A patch of protein rich in glycine and proline is awkward to grip, because much of what it offers is bare backbone. The site considered here, on an RlpA-like lipoprotein from Orchesella cincta, mixes such loops with short strands, aromatic rings and a few charges. A binder must get close enough to hydrogen-bond with that backbone while still finding room for its own side chains.

The target sequence: MKPILLTAFVLTISIAAVHGETGECSWYGAEGEIPQGWPTACGEGFDRFAMKAAHKTLPCGTKIRVRNLDNGKTVEVTINDRGPFTPGRIVDLTYEAFGYVEDRDRGRFPCDYEIL

The starting binder, a 125-residue nanobody: EVQLVESGGGLVQPGGSLRLSCAASGFTVSDYTMAWFRQAPGKEREGVSGINSGYDSTYYADSVKGRFTISSDNAKNTVYLQMNSLRPEDTAVYYCARRGGATGWRGDLYGYDYWGKGTLVTVSS

Co-folded model of the target and the binder:
């Protein structure tokens, strides 16, 4: 059933999935950096190959779609850790997740995300 | 004014036990992953054990599994490392650390933003 009713104001509301913020995304979990299985801030075992990410404040278990603003590629990840706390950075992707949207040697890219 | 103060180190014979304490101030330990690291002379600092007491999650390096137990007393804001069946290769300075979170590409032990000064454990006959 499609709502028809809402006002011109609704034209904008129903629209956006909640975009969290715009900033820089980077990655963490290079080989040897963090032991596999080491506790994340959300109490999971860290896995550099899992589709996971760190965020300063989103609840543990929140699923987001991160968008690389330079190339339009996206990746879906679940928040299981805290950080990054480097100014200007908003999401740190795992090694695996980052590779879906950018060359890891670049280290970072401009991004936003939407909460799913 | 985050502070981490380790205590409980000392000289012990092989097969003995020690309990290290890490008294934390300026933050609540159950909000963070806390860890013990150690560094023997001439060696790299290595992770020994970690705990996220908010989620009852623990980790142990293979070299200490079954011998060491990490725990916390959240009412005292203190993390412990119970070390049993100590061996000469456990000789090191032991550090308590708080994990601040992911540190981005080329992070190393960078995820740990506060460290204690360390406490020496010597295992020798």
């Amino acid at each position: 059933m499609k709502p028809i009713l809402l006002t011109a104001f609704v034209l904008t509301i129903s629209i956006a999935a909640v975009h969290g913020e715009t900033g820089e995304c980077s990655w963490y979990g290079a080989e040897g950096e963090i032991p596999q299985g080491w506790p994340t801030a959300c109490g999971e075992g860290f896995d550099r190959f899992a589709m996971k990410a760190a965020h300063k404040t989103l609840p543990c278990g929140t699923k987001i779609r991160v968008r690389n603003l330079d190339n339009g590629k996206t990746v879906e990840v679940t928040i299981n850790d805290r950080g990054p706390f480097t100014p200007g950075r908003i999401v740190d992707l795992t090694y695996e997740a980052f590779g879906y949207v950018e060359d890891r040697d670049r280290g970072r890219f401009p991004c936003d995300y939407e909460i799913l | 004014e985050v502070q981490l103060v380790e205590s409980g180190g000392g000289l012990v014979q092989p097969g003995g036990s020690l309990r290290l304490s890490c008294a934390a101030s300026g933050f609540t330990v159950s909000d963070y992953t806390m860890a013990w690291f150690r560094q023997a002379p001439g060696k790299e600092r290595e992770g020994v054990s970690g705990i996220n007491s908010g989620y009852d999650s623990t980790y142990y390096a293979d070299s200490v599994k079954g011998r060491f137990t990490i725990s916390s007393d959240n009412a005292k804001n203190t993390v412990y490392l119970q070390m049993n069946s100590l061996r000469p290769e456990d000789t090191a300075v032991y550090y308590c650390a708080r994990r601040g979170g992911a540190t981005g590409w080329r992070g190393d032990l960078y995820g740990y933003d506060y460290w204690g000064k360390g406490t020496l454990v010597t295992v020798s006959s």

Nothing here has been measured: every structure and outcome is a computed prediction. Residues are numbered sequentially along each chain, not by an antibody scheme.

At the start, the nanobody's CDR1 and CDR2 loops and nearby residues cover the target's stretch from Pro35 to Gly43. CDR3 reaches the target's Trp27, Tyr28, Arg82 and Asp92, and its Arg99 forms a salt bridge with target Asp81. Each mutant is made from the running best, initially this design, and compared with it.

The first mutant is Gly101→Trp, at a CDR3 glycine that only grazes the target's Arg82 and Phe85. It is a poorer predicted binder, and no dependable complex emerges. A glycine with little contact need not have space beside it: the large indole may not fit, or the loop may need glycine's flexibility.

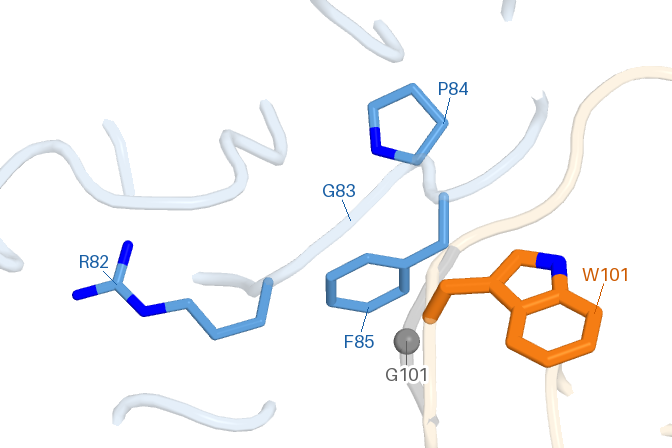
Gly101→Trp near target Arg82 and Phe85, with the old side chain in gray, the new one in orange and target residues in blue. Throughout, dashed lines are the polar contacts of just the one model drawn; the text goes by what most predictions agree on, which may be fewer bonds.

Next comes Ile51→Ser + Asn52→Trp + Gly100→Val. In CDR2, Ile51 skims target Pro39, while Asn52 hydrogen-bonds to the backbone of target Thr40 and Ala41 and rests on Gly43. Gly100, in CDR3, brushes target Phe85. The combination is expected to hurt, and its placement is uncertain. Losing the asparagine amide is a plausible cause, but the three effects cannot be separated.

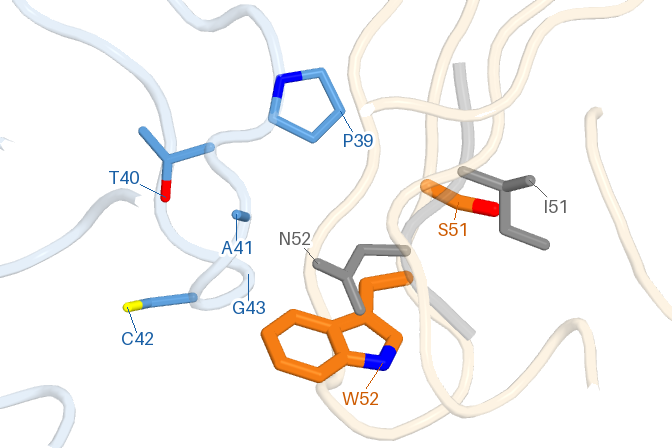
Asn52→Trp and Ile51→Ser beside the target's Pro39 to Gly43.

Tyr55→Leu + Tyr59→Trp + Gly104→Trp alters both CDR2 and CDR3. Tyr55 lies against target Cys42 and Gly43, Tyr59 covers target Pro35, Gly37, Trp38 and Pro39, and the backbone of Gly104 hydrogen-bonds to target Asp92. The result is a poorer predicted binder with no settled orientation. Either new tryptophan could crowd a close contact, though neither is tested alone.

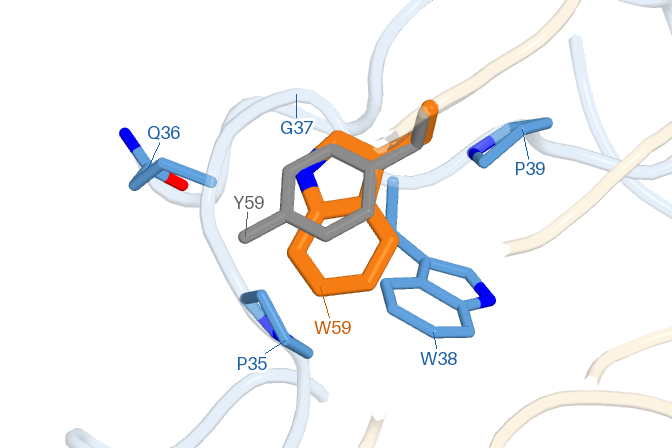
Tyr59→Trp laid onto the earlier design's pose, with target Pro35 to Pro39.

Tyr55→Val + Ala102→Ser + Thr103→Tyr again replaces the ring over target Cys42 and Gly43. In CDR3, Ala102 nestles against target Tyr28 and Asp92 and shares a backbone hydrogen bond with Arg82, while Thr103 lightly meets target Glu33, Thr86, Arg89 and Asp92. These substitutions together are expected to hurt, leaving no trustworthy model of the complex. Added polarity at 102 or bulk at 103 might be responsible, as might the lost ring.

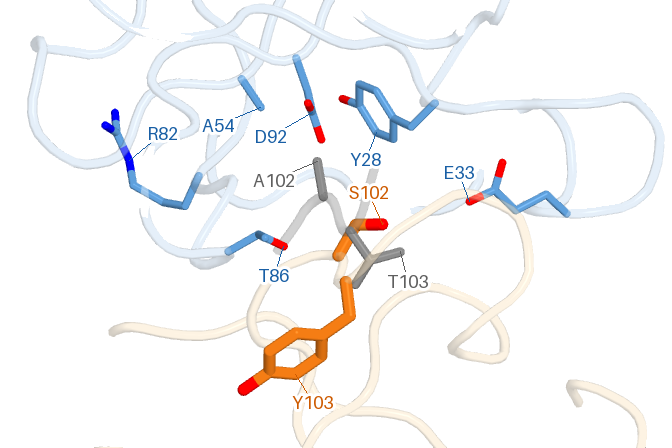
Ala102→Ser and Thr103→Tyr laid onto the earlier design's pose, near target Tyr28, Arg82, Thr86 and Asp92.

Thr33→Arg changes a CDR1 residue that sits on target Pro39 and hydrogen-bonds to the backbone of Pro39 and Thr40. This mutant is a poorer predicted binder and cannot be placed reliably. Threonine holds its hydroxyl close to the main chain, which probably suits so short a gap better than a long, charged arginine does.

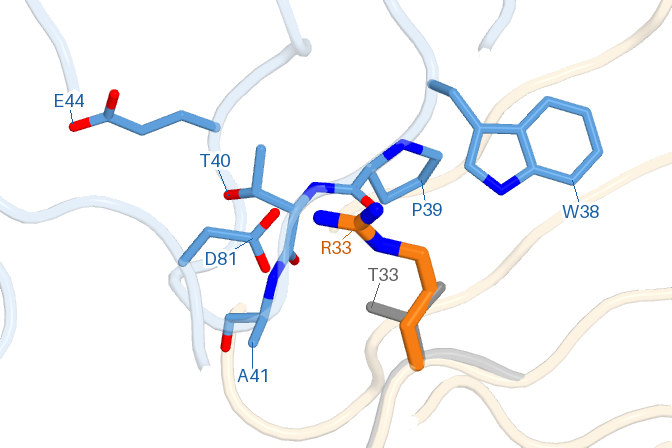
Thr33→Arg laid onto the earlier design's pose, among target Trp38, Pro39, Thr40 and Asp81.

Gly104→Glu puts a side chain on the CDR3 residue whose backbone bonds to target Asp92. The substitution is expected to hurt, and the binding arrangement becomes unclear. A carboxylate could be repelled by Asp92, but the earlier tryptophan mutant is consistent with a simpler explanation, that there is little room here for a large side chain.

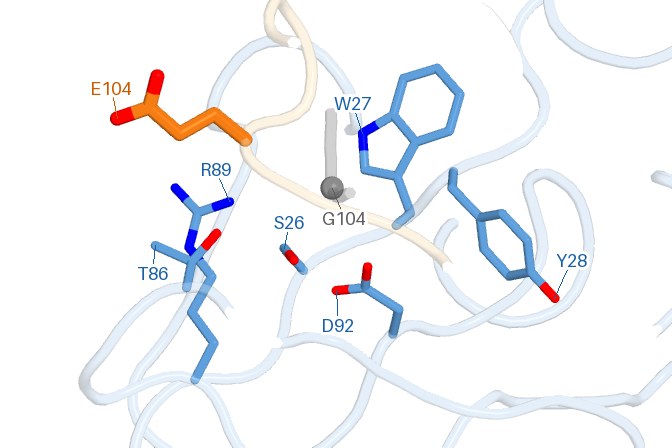
Gly104→Glu laid onto the earlier design's pose, near target Trp27, Arg89 and Asp92.

With Gly107→Phe, the change falls on a CDR3 residue that has no lasting contact with the target. A poorer predicted binder results, without a well-defined complex. The contacts do not explain this; perhaps the glycine allows a turn that the loop needs.

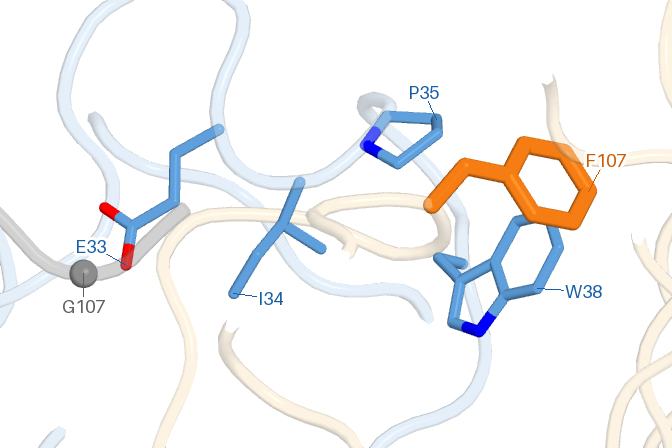
Gly107→Phe laid onto the earlier design's pose, with target Glu33, Ile34, Pro35 and Trp38.

Gly100→Leu returns to the CDR3 glycine that brushes target Phe85. This mutant is a far better predicted binder and becomes the running best. Leu100 now packs against the Phe85 ring, while the binder's Asn52 loses its packing on target Gly43. Covering an aromatic surface with a flexible hydrocarbon side chain is the likely gain. The earlier valine came with two other substitutions, so it says little about this position.

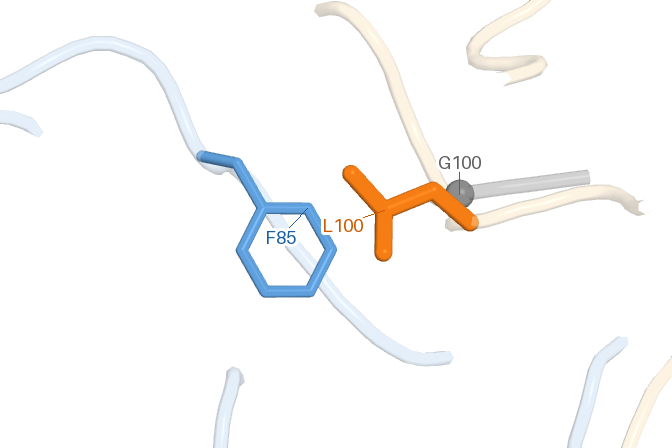
Gly100→Leu beside target Phe85.

Leu100→Phe then swaps that leucine, lying against target Phe85, for an aromatic ring. The swap is expected to hurt greatly, and the nanobody no longer has a reliable position. Two rings can stack well, but only with suitable spacing and angles. The rigid phenyl group probably cannot fit where leucine does.

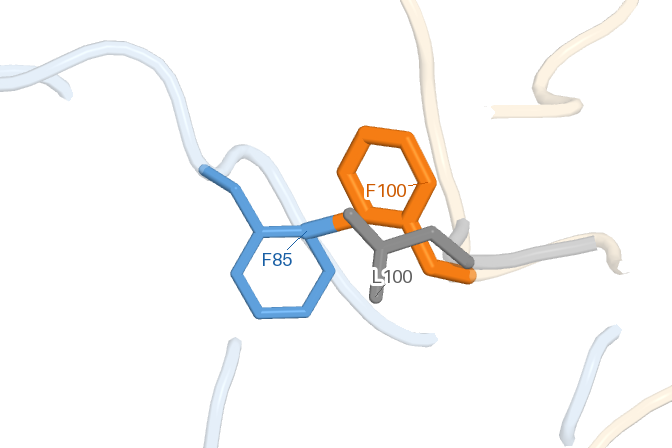
Leu100→Phe beside target Phe85.

Tyr59→Leu replaces the CDR2 ring spread across target Pro35, Gly37, Trp38 and Pro39. It gives a much poorer predicted binder, with no convincing docked structure. Flat aromatic faces pair well with proline rings, and leucine presumably cannot cover the same area. Since tryptophan here also belonged to a poorer mutant, tyrosine's particular shape may matter.

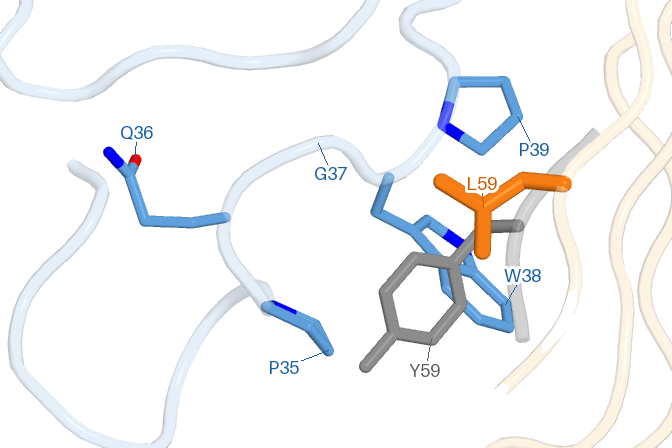
Tyr59→Leu against the target's Pro35 to Pro39.

Trp105→Leu shrinks a CDR3 residue that packs against the target's Trp27 and Gly107 and uses its backbone to hydrogen-bond with the Trp27 backbone and with Arg89. The substitution is expected to help, and the running best now carries both Leu100 and Leu105. Leu105 itself only skims target Glu33, Thr86 and Arg89, but its neighbours gain hydrogen bonds: Ala102 to the backbone of target Phe85, Gly104 to target Arg89, and Arg106 to the backbone of target Trp27. Removing the indole seems to let the loop settle more closely, so a residue with many contacts can still be worth replacing.

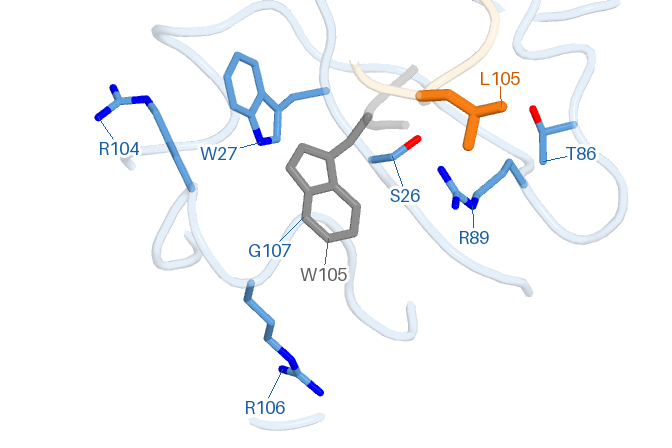
Trp105→Leu near target Ser26, Trp27, Thr86 and Arg89.

Arg106→Lys keeps a positive charge in CDR3. The arginine bonds to the backbone of target Trp27, lies against Trp27 and Ala30, and forms a salt bridge with target Glu33. The lysine mutant is a poorer predicted binder. Lys106 retains only the packing on Trp27. Arginine's broad guanidinium group can donate hydrogen bonds in several directions, which probably lets it serve backbone and carboxylate together.

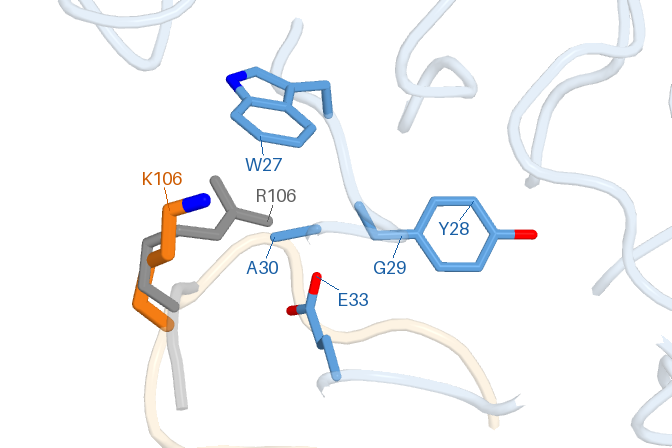
Arg106→Lys among target Trp27, Ala30 and Glu33.

Thr103→Tyr is now made alone, at a CDR3 residue whose backbone hydrogen-bonds to target Thr86 in the running best. It is expected to hurt badly, and the modelled complex is unreliable. Although the bond belongs to the main chain, a bulky ring could push that main chain out of reach, which would also fit the earlier mutant containing Tyr103.

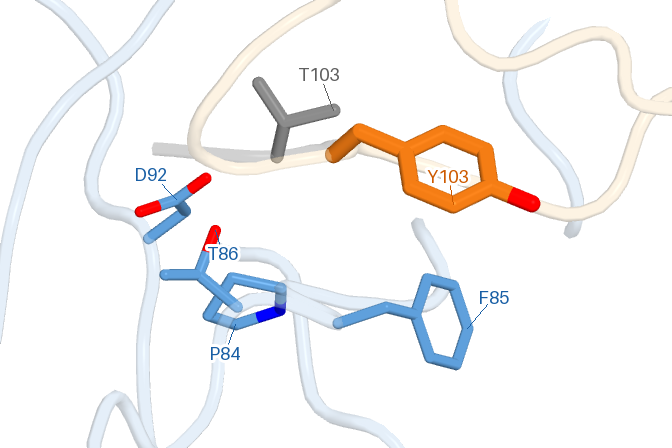
Thr103→Tyr near target Pro84, Phe85, Thr86 and Asp92.

In Gly50→Tyr + Gly104→Phe + Leu105→Ser, the CDR2 residue Gly50 starts in faint contact with target Trp38 and Pro39. Gly104 bonds through its backbone to target Arg89 and Asp92, and Leu105 grazes target Glu33, Thr86 and Arg89. This is a far poorer predicted binder, whose orientation is unresolved. Crowding at 104 would agree with the other mutants there, but the ring at 50 or the serine could also contribute.

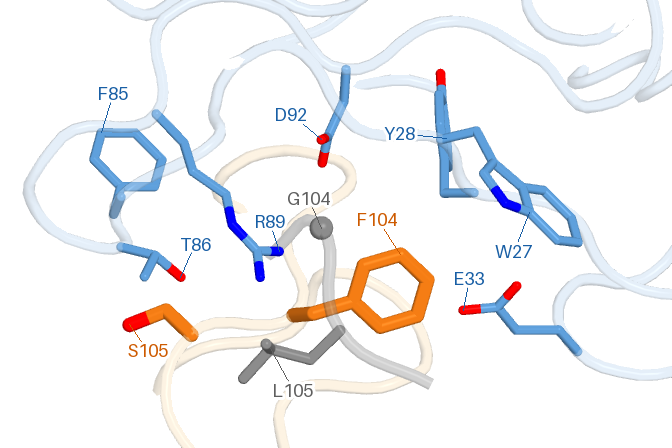
Gly104→Phe and Leu105→Ser near target Trp27, Thr86, Arg89 and Asp92.

Ser57→Glu lengthens a CDR2 side chain that touches target Gly43 and hydrogen-bonds to its backbone. The change is expected to hurt considerably, and no clear binding geometry remains. Glutamate cannot donate a hydrogen bond as serine's hydroxyl does, and it may bring its negative charge too close to target Glu44.

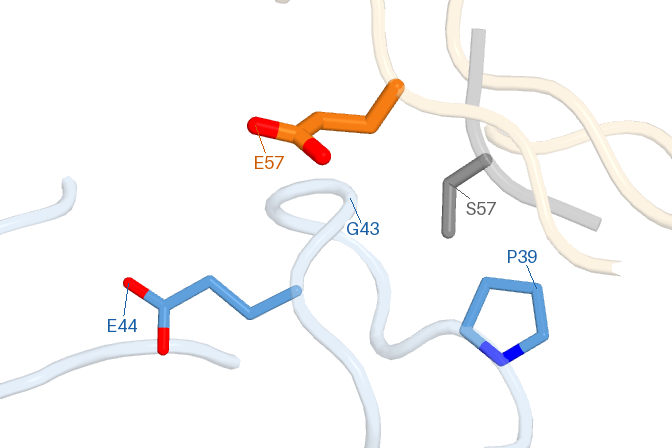
Ser57→Glu beside target Pro39, Gly43 and Glu44.

Tyr55→Asn + Asp108→Tyr + Tyr112→Leu combines one CDR2 substitution with two in CDR3. Tyr55 rests on target Cys42 and Gly43, Asp108 only just reaches target Glu33, and Tyr112 both packs against and hydrogen-bonds to target Trp38. The mutant is a better predicted binder, and all three substitutions enter the running best.

Asn55 hydrogen-bonds to the backbone of target Ala41 and still touches Gly43. Tyr108 remains marginal to Glu33, and Leu112 has no persistent target contact. The binder's Thr33 and Arg99 now pack on target Trp38, and its Tyr110 gains a backbone hydrogen bond with target Glu33. In exchange, Thr33 loses its bond to target Thr40, Ser57 its bond to Gly43, and Tyr59 its contact with Gly37. Asparagine offers hydrogen bonding that leucine and valine at 55 could not, and removing Asp108 may ease repulsion from Glu33, but no single substitution can take the credit.

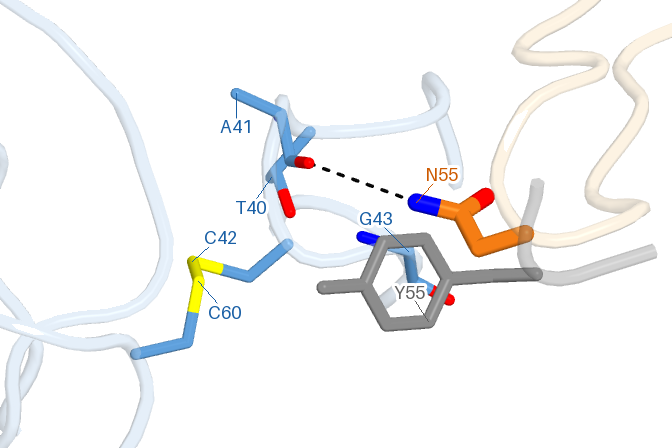
Tyr55→Asn beside target Thr40, Ala41, Cys42 and Gly43.

The best design overall therefore carries Tyr55→Asn + Gly100→Leu + Trp105→Leu + Asp108→Tyr + Tyr112→Leu. It is a far better predicted binder than the starting nanobody, and its interface is modelled with confidence.

Its sequence: EVQLVESGGGLVQPGGSLRLSCAASGFTVSDYTMAWFRQAPGKEREGVSGINSGNDSTYYADSVKGRFTISSDNAKNTVYLQMNSLRPEDTAVYYCARRLGATGLRGYLYGLDYWGKGTLVTVSS

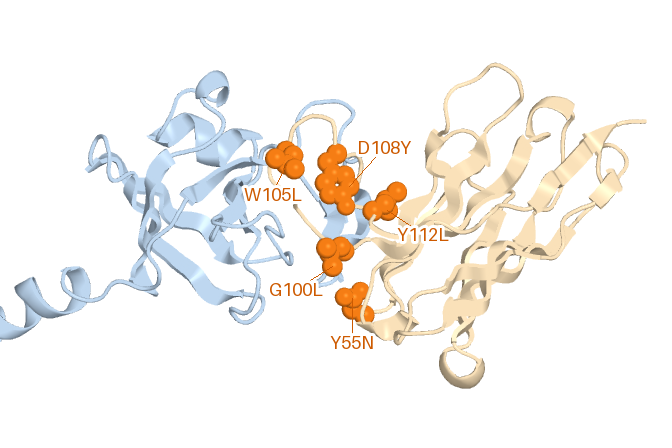
The whole final complex, with the target in pale blue, the binder in pale orange and side chains that differ from the start as orange spheres.

For this target, the predictions favor short polar side chains facing the exposed backbone from Pro39 to Gly43, supplied by the binder's Thr33, Asn52, Asn55 and Ser57. They favor a tyrosine at binder position 59 over target Pro35, Trp38 and Pro39, and a leucine at 100 against target Phe85. Arginines anchor CDR3, with Arg99 pairing with target Asp81 and Arg106 linking target Glu33 and Trp27. Between them, small residues at 102 to 104 let the binder's backbone bond to target Arg82, Phe85, Thr86, Arg89 and Asp92, and leucine is preferred to tryptophan at 105.

The predictions argue against large side chains at binder positions 101, 103, 104 and 107, long charged ones at 33 and 57, and the seemingly conservative choices of leucine at 59, phenylalanine at 100 and lysine at 106. They favor a close backbone fit, with hydrophobic bulk added only where the target has room for it.